A lysine on one helix of the target meets two kinds of partner in the starting binder: an aromatic ring, suited to its hydrocarbon stem, and a carboxylate, suited to its charged tip. The target is a MarR family winged helix-turn-helix transcriptional regulator from Alteromonadales, and the binder is a nanobody. All structures and outcomes here are inferred by computation, and none has been measured.

Target sequence: MNQFKLVESIFKFMKQFRTRLDEELVLAEIDFSPAFMKILKMVEKIPDCNAQKITSIFEKDKALITRIIKDMVSHELLTQNRDKKDSRVKILCLTDKGIDTLKTFRIIEDKIEKSMVLNISPDDLEIFVNVLNKIRNELS

Starting nanobody: QVQLQESGGGLVQAGGSLRLSCAASGNINSNFYMGWYRQAPGKEREFVAGILSSDPTYADSVKGRFTISRDNAKNTVYLQMNSLKPEDTAVYYCAAYDLDLDEDYWGQGTQVTVSS

Here is the predicted structure of the unmutated complex.
């Protein structure tokens, strides 16, 4: 490997990872974008999650986030319920399908990650992660 | 990796006030959901307050009495507790959730005791 091809190597890795992830998602009959998965995680972890909280994290137009959420509701991943205290606010909750989809996604991520590192020593992985962190710090 | 350290707990009379601090080691950013949880003896841990960016959420039992705030420059989250009741007696834990990495971090806890 040419030692000055760092950016290209990272993009190739991400492309290979995405390809493997897509293959596993197809086998699991999950046909959802990465944005859906991040939103599922937010709704799981953030009490009384709503579109405004999601918008603040994605740094996106609220209208776009509202459209994505509507899509997720139509796919039965989320429900929306009006806040008792302010009927203009809609609280998001995971459905059983949303919970199961998120669980399956996490299992797939873990499976791929384990296969990626199967023949790599813990010491080499620790060095790799430390180097990645140093590179990220230089970019900030 | 993020490490969380709580401080500011102690003994206080009912009706009094305390301010808890949670100092984070490592950079926390707008993609971290920061929160306070508490656990009384023999009870399950329960949510108290959380903040995403500058948008707080409170449990009903503390709404109006507790205020969560975040100082990104100091990498610290605060919980101002006013009008304390004996029912608020618990170990208070700071928690952080990294939305990008899907990772939870917990502090060691700080004891708050409210005497009647």
């Amino acid at each position: 490997m040419n030692q000055f091809k760092l950016v290209e190597s990272i993009f190739k890795f991400m492309k290979q990872f995405r390809t493997r992830l897509d293959e596993e998602l197809v086998l699991a009959e999950i046909d959802f974008s990465p944005a859906f998965m991040k939103i599922l995680k937010m709704v799981e972890k953030i009490p009384d999650c709503n579109a405004q909280k999601i918008t603040s994290i994605f740094e996106k137009d609220k209208a776009l986030i509202t459209r994505i959420i509507k899509d997720m509701v139509s796919h039965e991943l989320l429900t929306q319920n009006r806040d008792k205290k302010d009927s203009r606010v809609k609280i998001l909750c995971l459905t059983d399908k949303g919970i199961d989809t998120l669980k399956t996604f996490r299992i797939i991520e873990d499976k791929i990650e384990k296969s990626m590192v199967l023949n790599i020593s813990p010491d080499d992985l620790e060095i790799f992660v430390n180097v990645l962190n140093k590179i990220r710090n230089e970019l900030s | 990796q993020v490490q969380l350290q709580e401080s500011g707990g102690g003994l206080v009379q009912a009706g009094g006030s305390l301010r808890l601090s949670c100092a984070a080691s490592g950079n926390i950013n707008s993609n971290f959901y920061m929160g306070w949880y508490r656990q009384a003896p023999g009870k399950e841990r329960e949510f108290v307050a959380g903040i995403l960016s500058s948008d707080p959420t409170y449990a009903d039992s503390v709404k109006g009495r507790f205020t969560i705030s975040r100082d990104n420059a100091k990498n610290t989250v605060y919980l101002q507790m006013n009008s304390l009741k004996p029912e608020d007696t618990a170990v208070y834990y700071c928690a952080a959730y990294d939305l990008d990495l899907d990772e939870d971090y917990w502090g060691q806890g700080t004891q708050v005791t409210v005497s009647s």

Residues are numbered sequentially along each chain, without an antibody numbering scheme. That lysine is the target's Lys45, and its partners are the binder's Tyr97 and Asp104, both in CDR3. Around it, the target's Lys38, Lys41, Lys53 and Arg106 border a nonpolar patch formed by Met42, Ile46, Pro47 and Ile57. Each variant is made from the current lead, initially the starting nanobody, and compared with it.

Should the binder carry S30N+T57A, its affinity for the target is predicted to fall. In CDR2, Thr57 rests against the target's Pro47 and Asp48 and hydrogen-bonds to Lys53, whereas Ser30 in CDR1 only grazes Ile57 and Glu59. Alanine cannot make that hydrogen bond, a possible cause, but the variant cannot be placed reliably and either substitution may contribute.

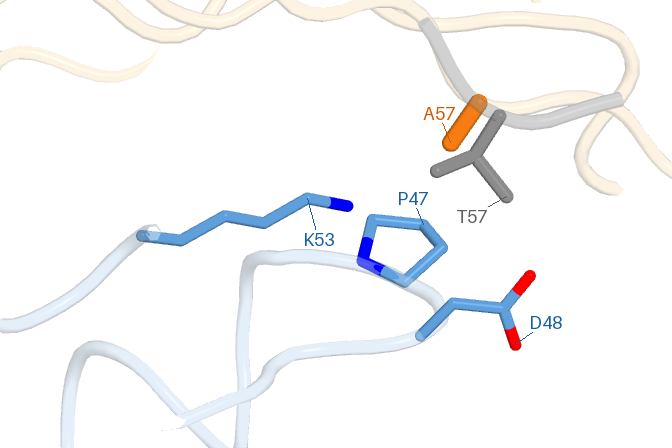
T57A near the target's Pro47, Asp48 and Lys53, with the old side chain gray, the new one orange and target residues blue. Dashes in these pictures mark polar contacts in a single prediction; the description keeps to bonds found in a majority of the models.

The predicted outcome of Y97R is a large loss of binding. Tyr97 lies against the target's Lys45, and with arginine there the model finds no dependable arrangement. Exchanging the ring for a positive charge probably both removes packing and introduces repulsion.

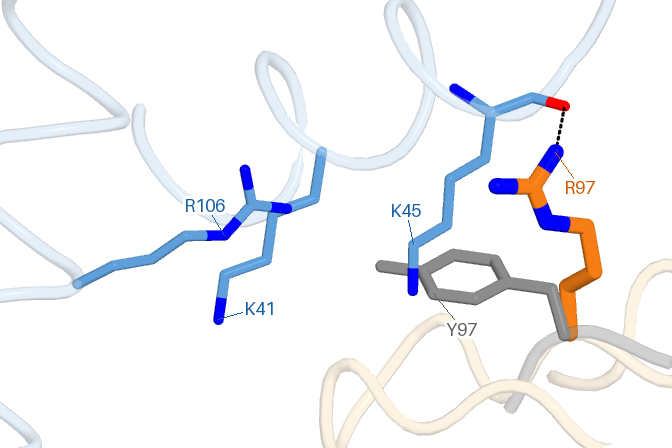
Y97R with the target's Lys41, Lys45 and Arg106.

With Y33F+E103R in place, binding is expected to be stronger, and this variant becomes the current lead. Phe33 in CDR1 covers the target's Ile46 and Pro47 as tyrosine did, and those nonpolar partners may suit a ring without a hydroxyl. Neither residue at CDR3 position 103 makes steady contact, while the binder's Asp55 gains a salt bridge to Lys53. The credit cannot be divided between the substitutions.

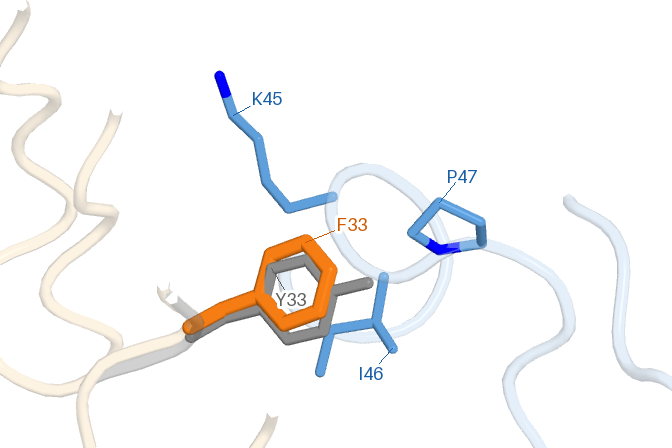
Y33F with the target's Lys45, Ile46 and Pro47.

The modelled interface after F33N+D104A is far less stable. The pair removes both the ring over the target's Ile46 and Pro47 and the salt bridge to Lys45, and no trustworthy pose remains. Asparagine seems a poor match for a nonpolar surface, though its effect is not isolated.

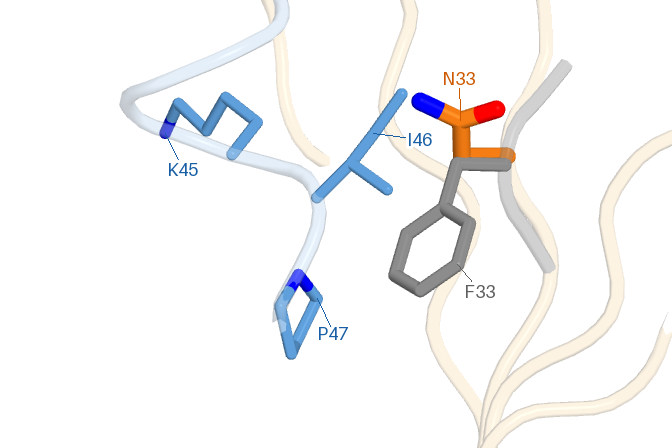
F33N, laid onto the earlier design's pose, with the target's Lys45, Ile46 and Pro47.

Should the binder carry S30D+L52F, its predicted affinity holds about steady, so the lead is unchanged. In CDR2, Leu52 contacts the target's Ile57, and phenylalanine extends this to Met42 and Ile46. Asp30 skims Ile57 as serine did. The binder's Leu99 also reaches Lys38, but Asp55 loses its salt bridge to Lys53, which may offset the added packing.

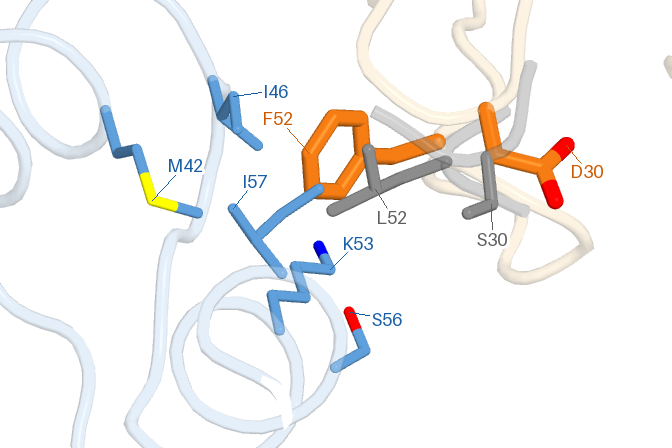
L52F and S30D with the target's Met42, Ile46, Lys53, Ser56 and Ile57.

The computed outcome of D104Y is a loss of binding. Tyrosine leans on the target's Lys45 where aspartate formed a salt bridge. Elsewhere the binder's Leu52 gains contact with Lys53, but Asp102 loses a salt bridge it makes to Lys41 in the lead. The bulky ring may disturb the neighboring CDR3 contacts.

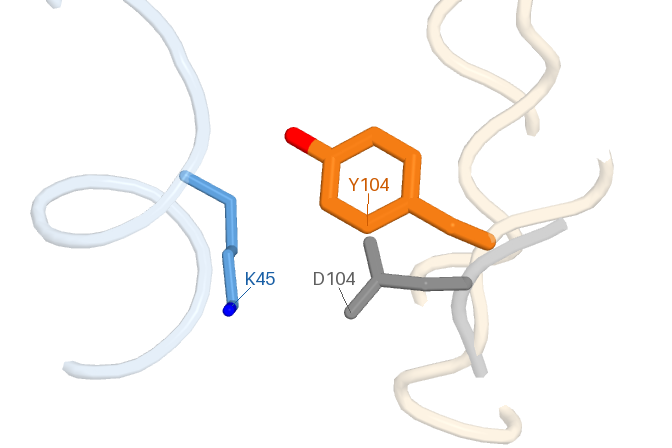
D104Y beside the target's Lys45.

With D104T in place, predicted binding is stronger than for the current lead, and the substitution is carried forward. Threonine gives up the salt bridge and only brushes the target's Lys45, so the contacts do not explain the gain. Since tyrosine and threonine both remove the charge, their opposite outcomes may reflect size or shape.

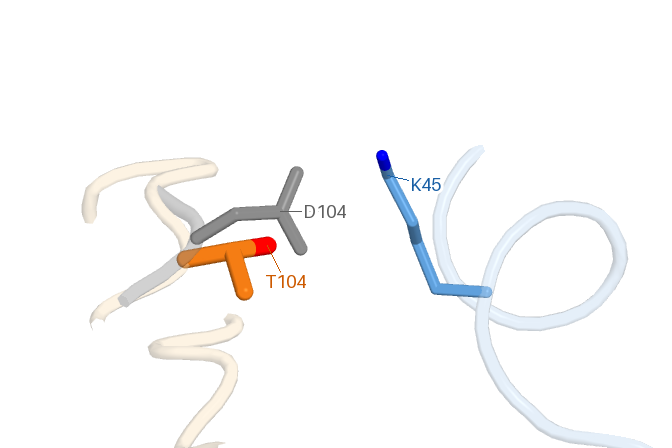
D104T beside the target's Lys45.

The interface after N27S+N31F is predicted to be much less stable. Position 27 in CDR1 has no steady contact before or after. Phe31 settles against the target's Ile57, which asparagine scarcely reached, and the binder's Leu99 adds contacts with Lys38 and Lys41. These gains leave the loss unexplained: more contact need not mean a better design.

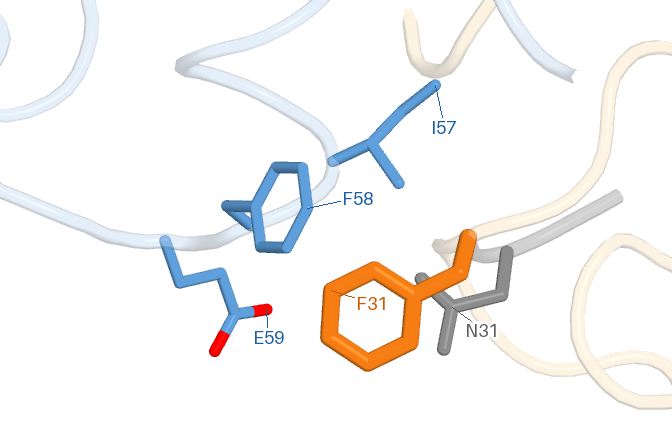
N31F with the target's Ile57, Phe58 and Glu59.

Should the binder carry T57R+D102Y, its affinity is expected to fall sharply. Asp102 in CDR3 lies against the target's Lys41 and forms salt bridges with it and Arg106, although the like-charged Glu109 is close. Tyrosine cannot supply that charge, and arginine puts a long cation where Thr57 met Pro47 and Asp48. Either could account for the failure to find a reliable pose.

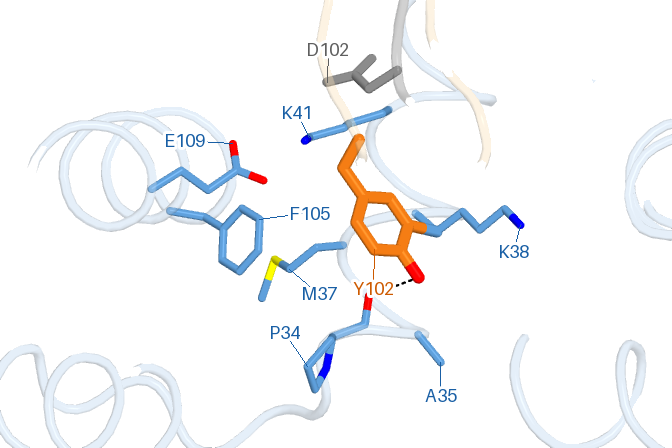
D102Y with the target's Pro34, Ala35, Met37, Lys38, Lys41, Phe105 and Glu109.

The predicted outcome of D102Q is a large loss of binding. Here the position is tested alone, and the binder's placement again becomes uncertain. Glutamine is polar but longer and neutral, which suggests that the target's Lys41 and Arg106 call for aspartate's charge, and perhaps its short reach.

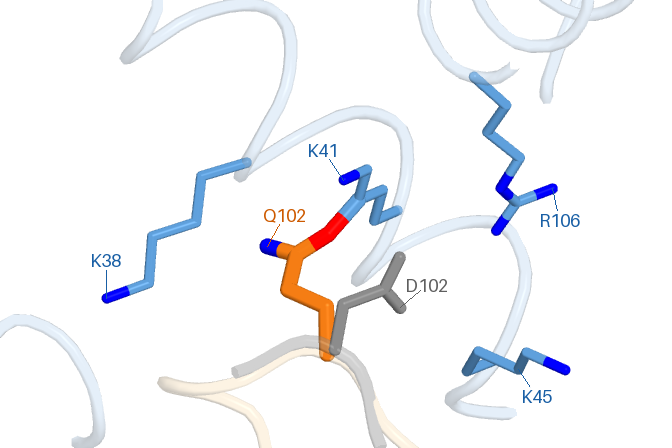
D102Q with the target's Lys38, Lys41, Lys45 and Arg106.

With L52Y+D102I in place, modelled binding is far weaker than for the current lead. Leu52 had rested on the target's Lys53 and Ile57, but the variant's own contacts cannot be resolved. Losing the salt bridges of Asp102 could be enough, so little is learned about tyrosine at 52.

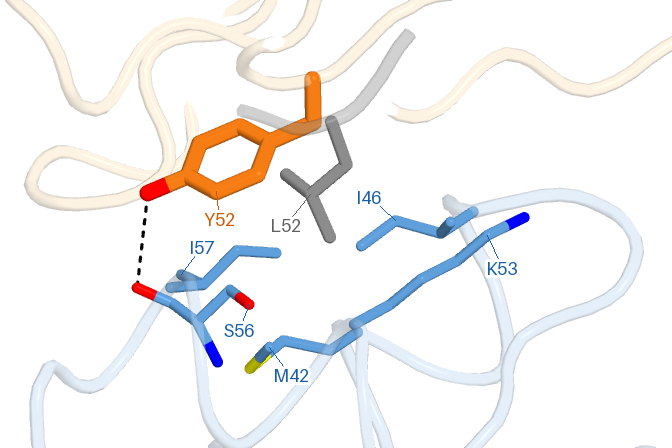
L52Y with the target's Met42, Ile46, Lys53, Ser56 and Ile57.

The computed interface after F32Y+F33Y is much less stable. Each CDR1 ring gains a hydroxyl, yet position 32 still lacks steady contact and position 33 still covers the target's Ile46 and Pro47. The contacts offer no explanation. The result fits a preference for phenylalanine at 33, but an effect of Tyr32 on the loop is also possible.

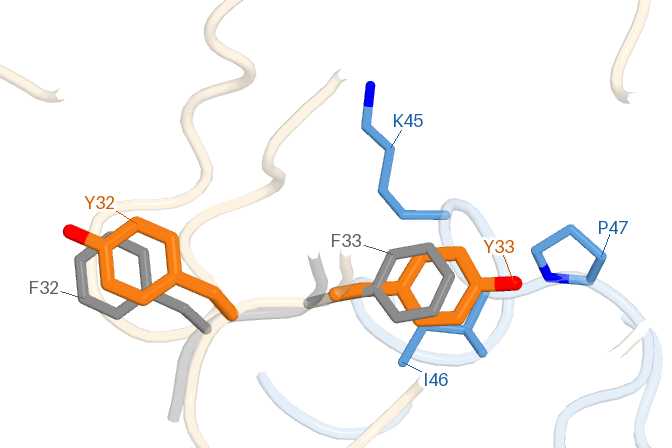
F33Y and F32Y with the target's Lys45, Ile46 and Pro47.

Should the binder carry L52V+Y97G, its predicted affinity falls. Valine keeps the contact with the target's Ile57 but trades Lys53 for Ile46, which the binder's Phe33 no longer reaches. Glycine leaves Lys45 without its ring. The binder's Leu99 and Asp102 engage that lysine instead, by packing and a salt bridge respectively, apparently without making up the difference.

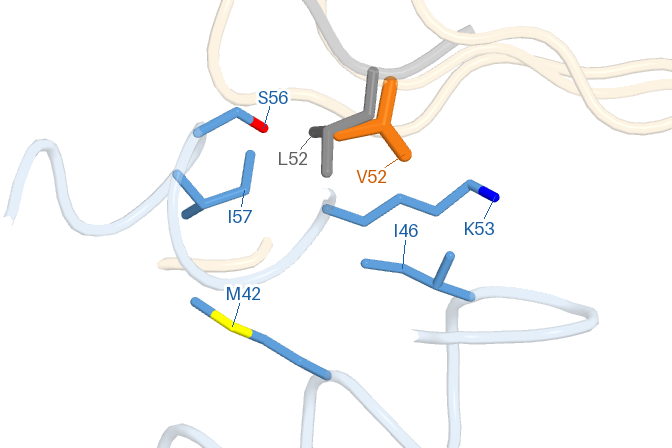
L52V with the target's Met42, Ile46, Lys53, Ser56 and Ile57.

The expected outcome of L99P+D102L is a severe loss of binding. Leu99 in CDR3 sits on the target's Met42 and Ile57, and proline would shorten that reach and constrain the backbone. Leucine at 102 cannot form salt bridges with Lys41 and Arg106. No credible pose emerges, and proline's share of the loss is unknown.

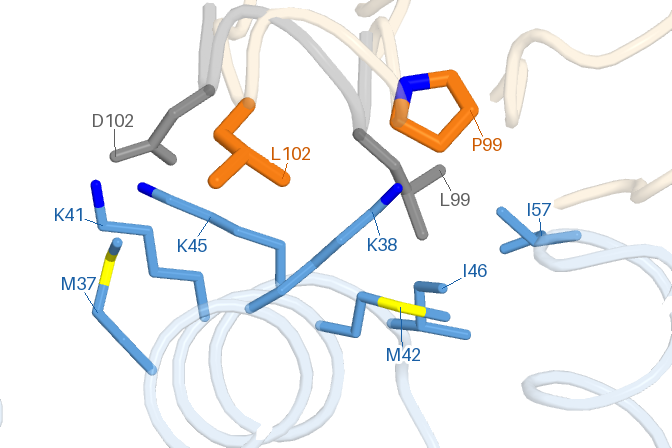
D102L and L99P with the target's Met37, Lys38, Lys41, Met42, Lys45, Ile46 and Ile57.

With Y97D+T104D in place, predicted binding is far weaker than for the current lead. Although the target's Lys45 is positive, neither aspartate pairs with it: Asp97 makes only glancing contact, and Asp104 loses even the light touch of threonine. The binder's Leu99 gains contact with Lys45, and Asn31 hydrogen-bonds to Lys38. Arginine, glycine and aspartate at 97 all accompany losses, suggesting that the ring's packing matters.

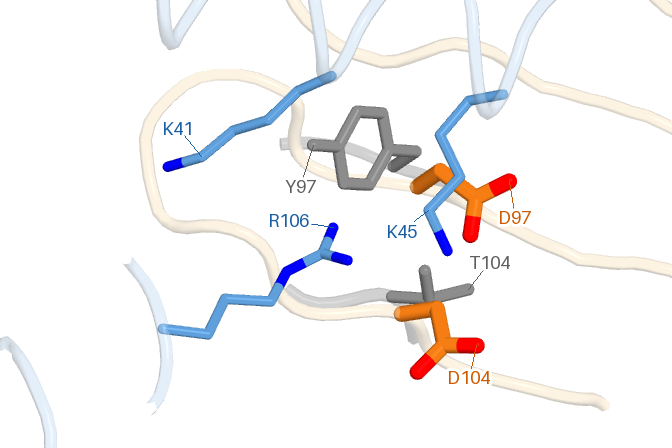
Y97D and T104D with the target's Lys41, Lys45 and Arg106.

The modelled interface after D102W+T104D is far less stable, with no well-defined pose. Tryptophan puts a large neutral ring where aspartate paired with the target's Lys41 and Arg106. An acid two positions along, replacing the threonine near Lys45, appears unable to stand in for it.

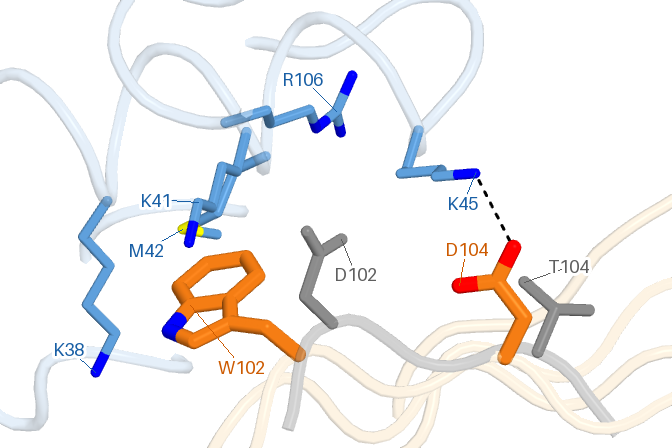
D102W and T104D with the target's Lys38, Lys41, Met42, Lys45 and Arg106.

Should the binder carry L101A+T104D, its affinity is predicted to stay about the same, and the lead stands. Neither leucine nor alanine at CDR3 position 101 touches the target steadily, while Asp104 restores the salt bridge to Lys45. That bridge again brings no evident advantage, although the two substitutions could mask each other.

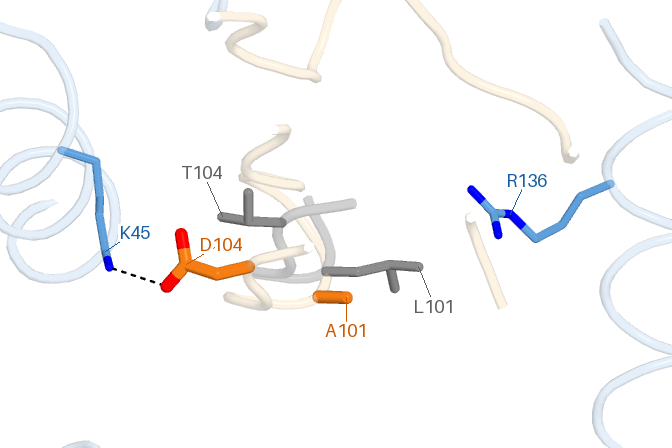
T104D and L101A with the target's Lys45 and Arg136.

The computed outcome of N29D+R103E is a gain in binding, and the variant becomes the current lead. Neither position 29 in CDR1 nor position 103 makes steady contact before or after. Both substitutions make the binder more negative, which may suit this basic site at a distance, but neither is isolated. The earlier gain that included the opposite substitution, E103R, also cautions against a simple rule of charge.

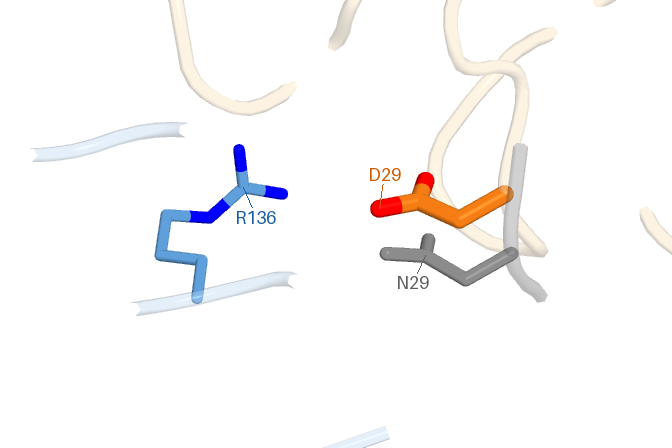
N29D with the target's Arg136.

This variant is the best overall. It differs from the start by N29D+Y33F+D104T, with position 103 back to glutamate, and is predicted to bind far better, although confidence in its interface is only moderate.

Final nanobody: QVQLQESGGGLVQAGGSLRLSCAASGNIDSNFFMGWYRQAPGKEREFVAGILSSDPTYADSVKGRFTISRDNAKNTVYLQMNSLKPEDTAVYYCAAYDLDLDETYWGQGTQVTVSS

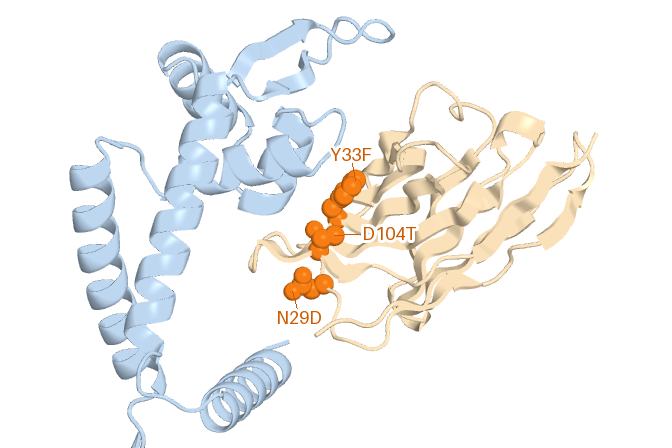
The final complex, with the target pale blue, the binder pale orange and side chains that differ from the start as orange spheres.

Against this target, the predictions favor nonpolar packing bordered by well-placed acids. The clearest preferences are in CDR3: aspartate at 102, facing the target's Lys41 and Arg106, and a tyrosine ring at 97 against Lys45. At 104, a small threonine is favored over aspartate or bulky tyrosine. The nonpolar patch is served by the binder's Phe33 over Ile46 and Pro47, Leu99 on Met42 and Ile57, and Leu52 on Ile57 and Lys53, though these positions were only varied alongside others.

The binder's Thr57 and Asp55 engage Lys53 through a hydrogen bond and a salt bridge, Asp100 pairs with Lys38, framework Phe47 meets Pro47, and Asn27 hydrogen-bonds to Asn137. Their individual worth is untested, as is the cost of the binder's Lys63 lying near the target's Lys85. The predictions argue against neutralizing position 102, replacing the ring at 97 with a charge, or adding bulk and salt bridges on the assumption that every extra contact helps.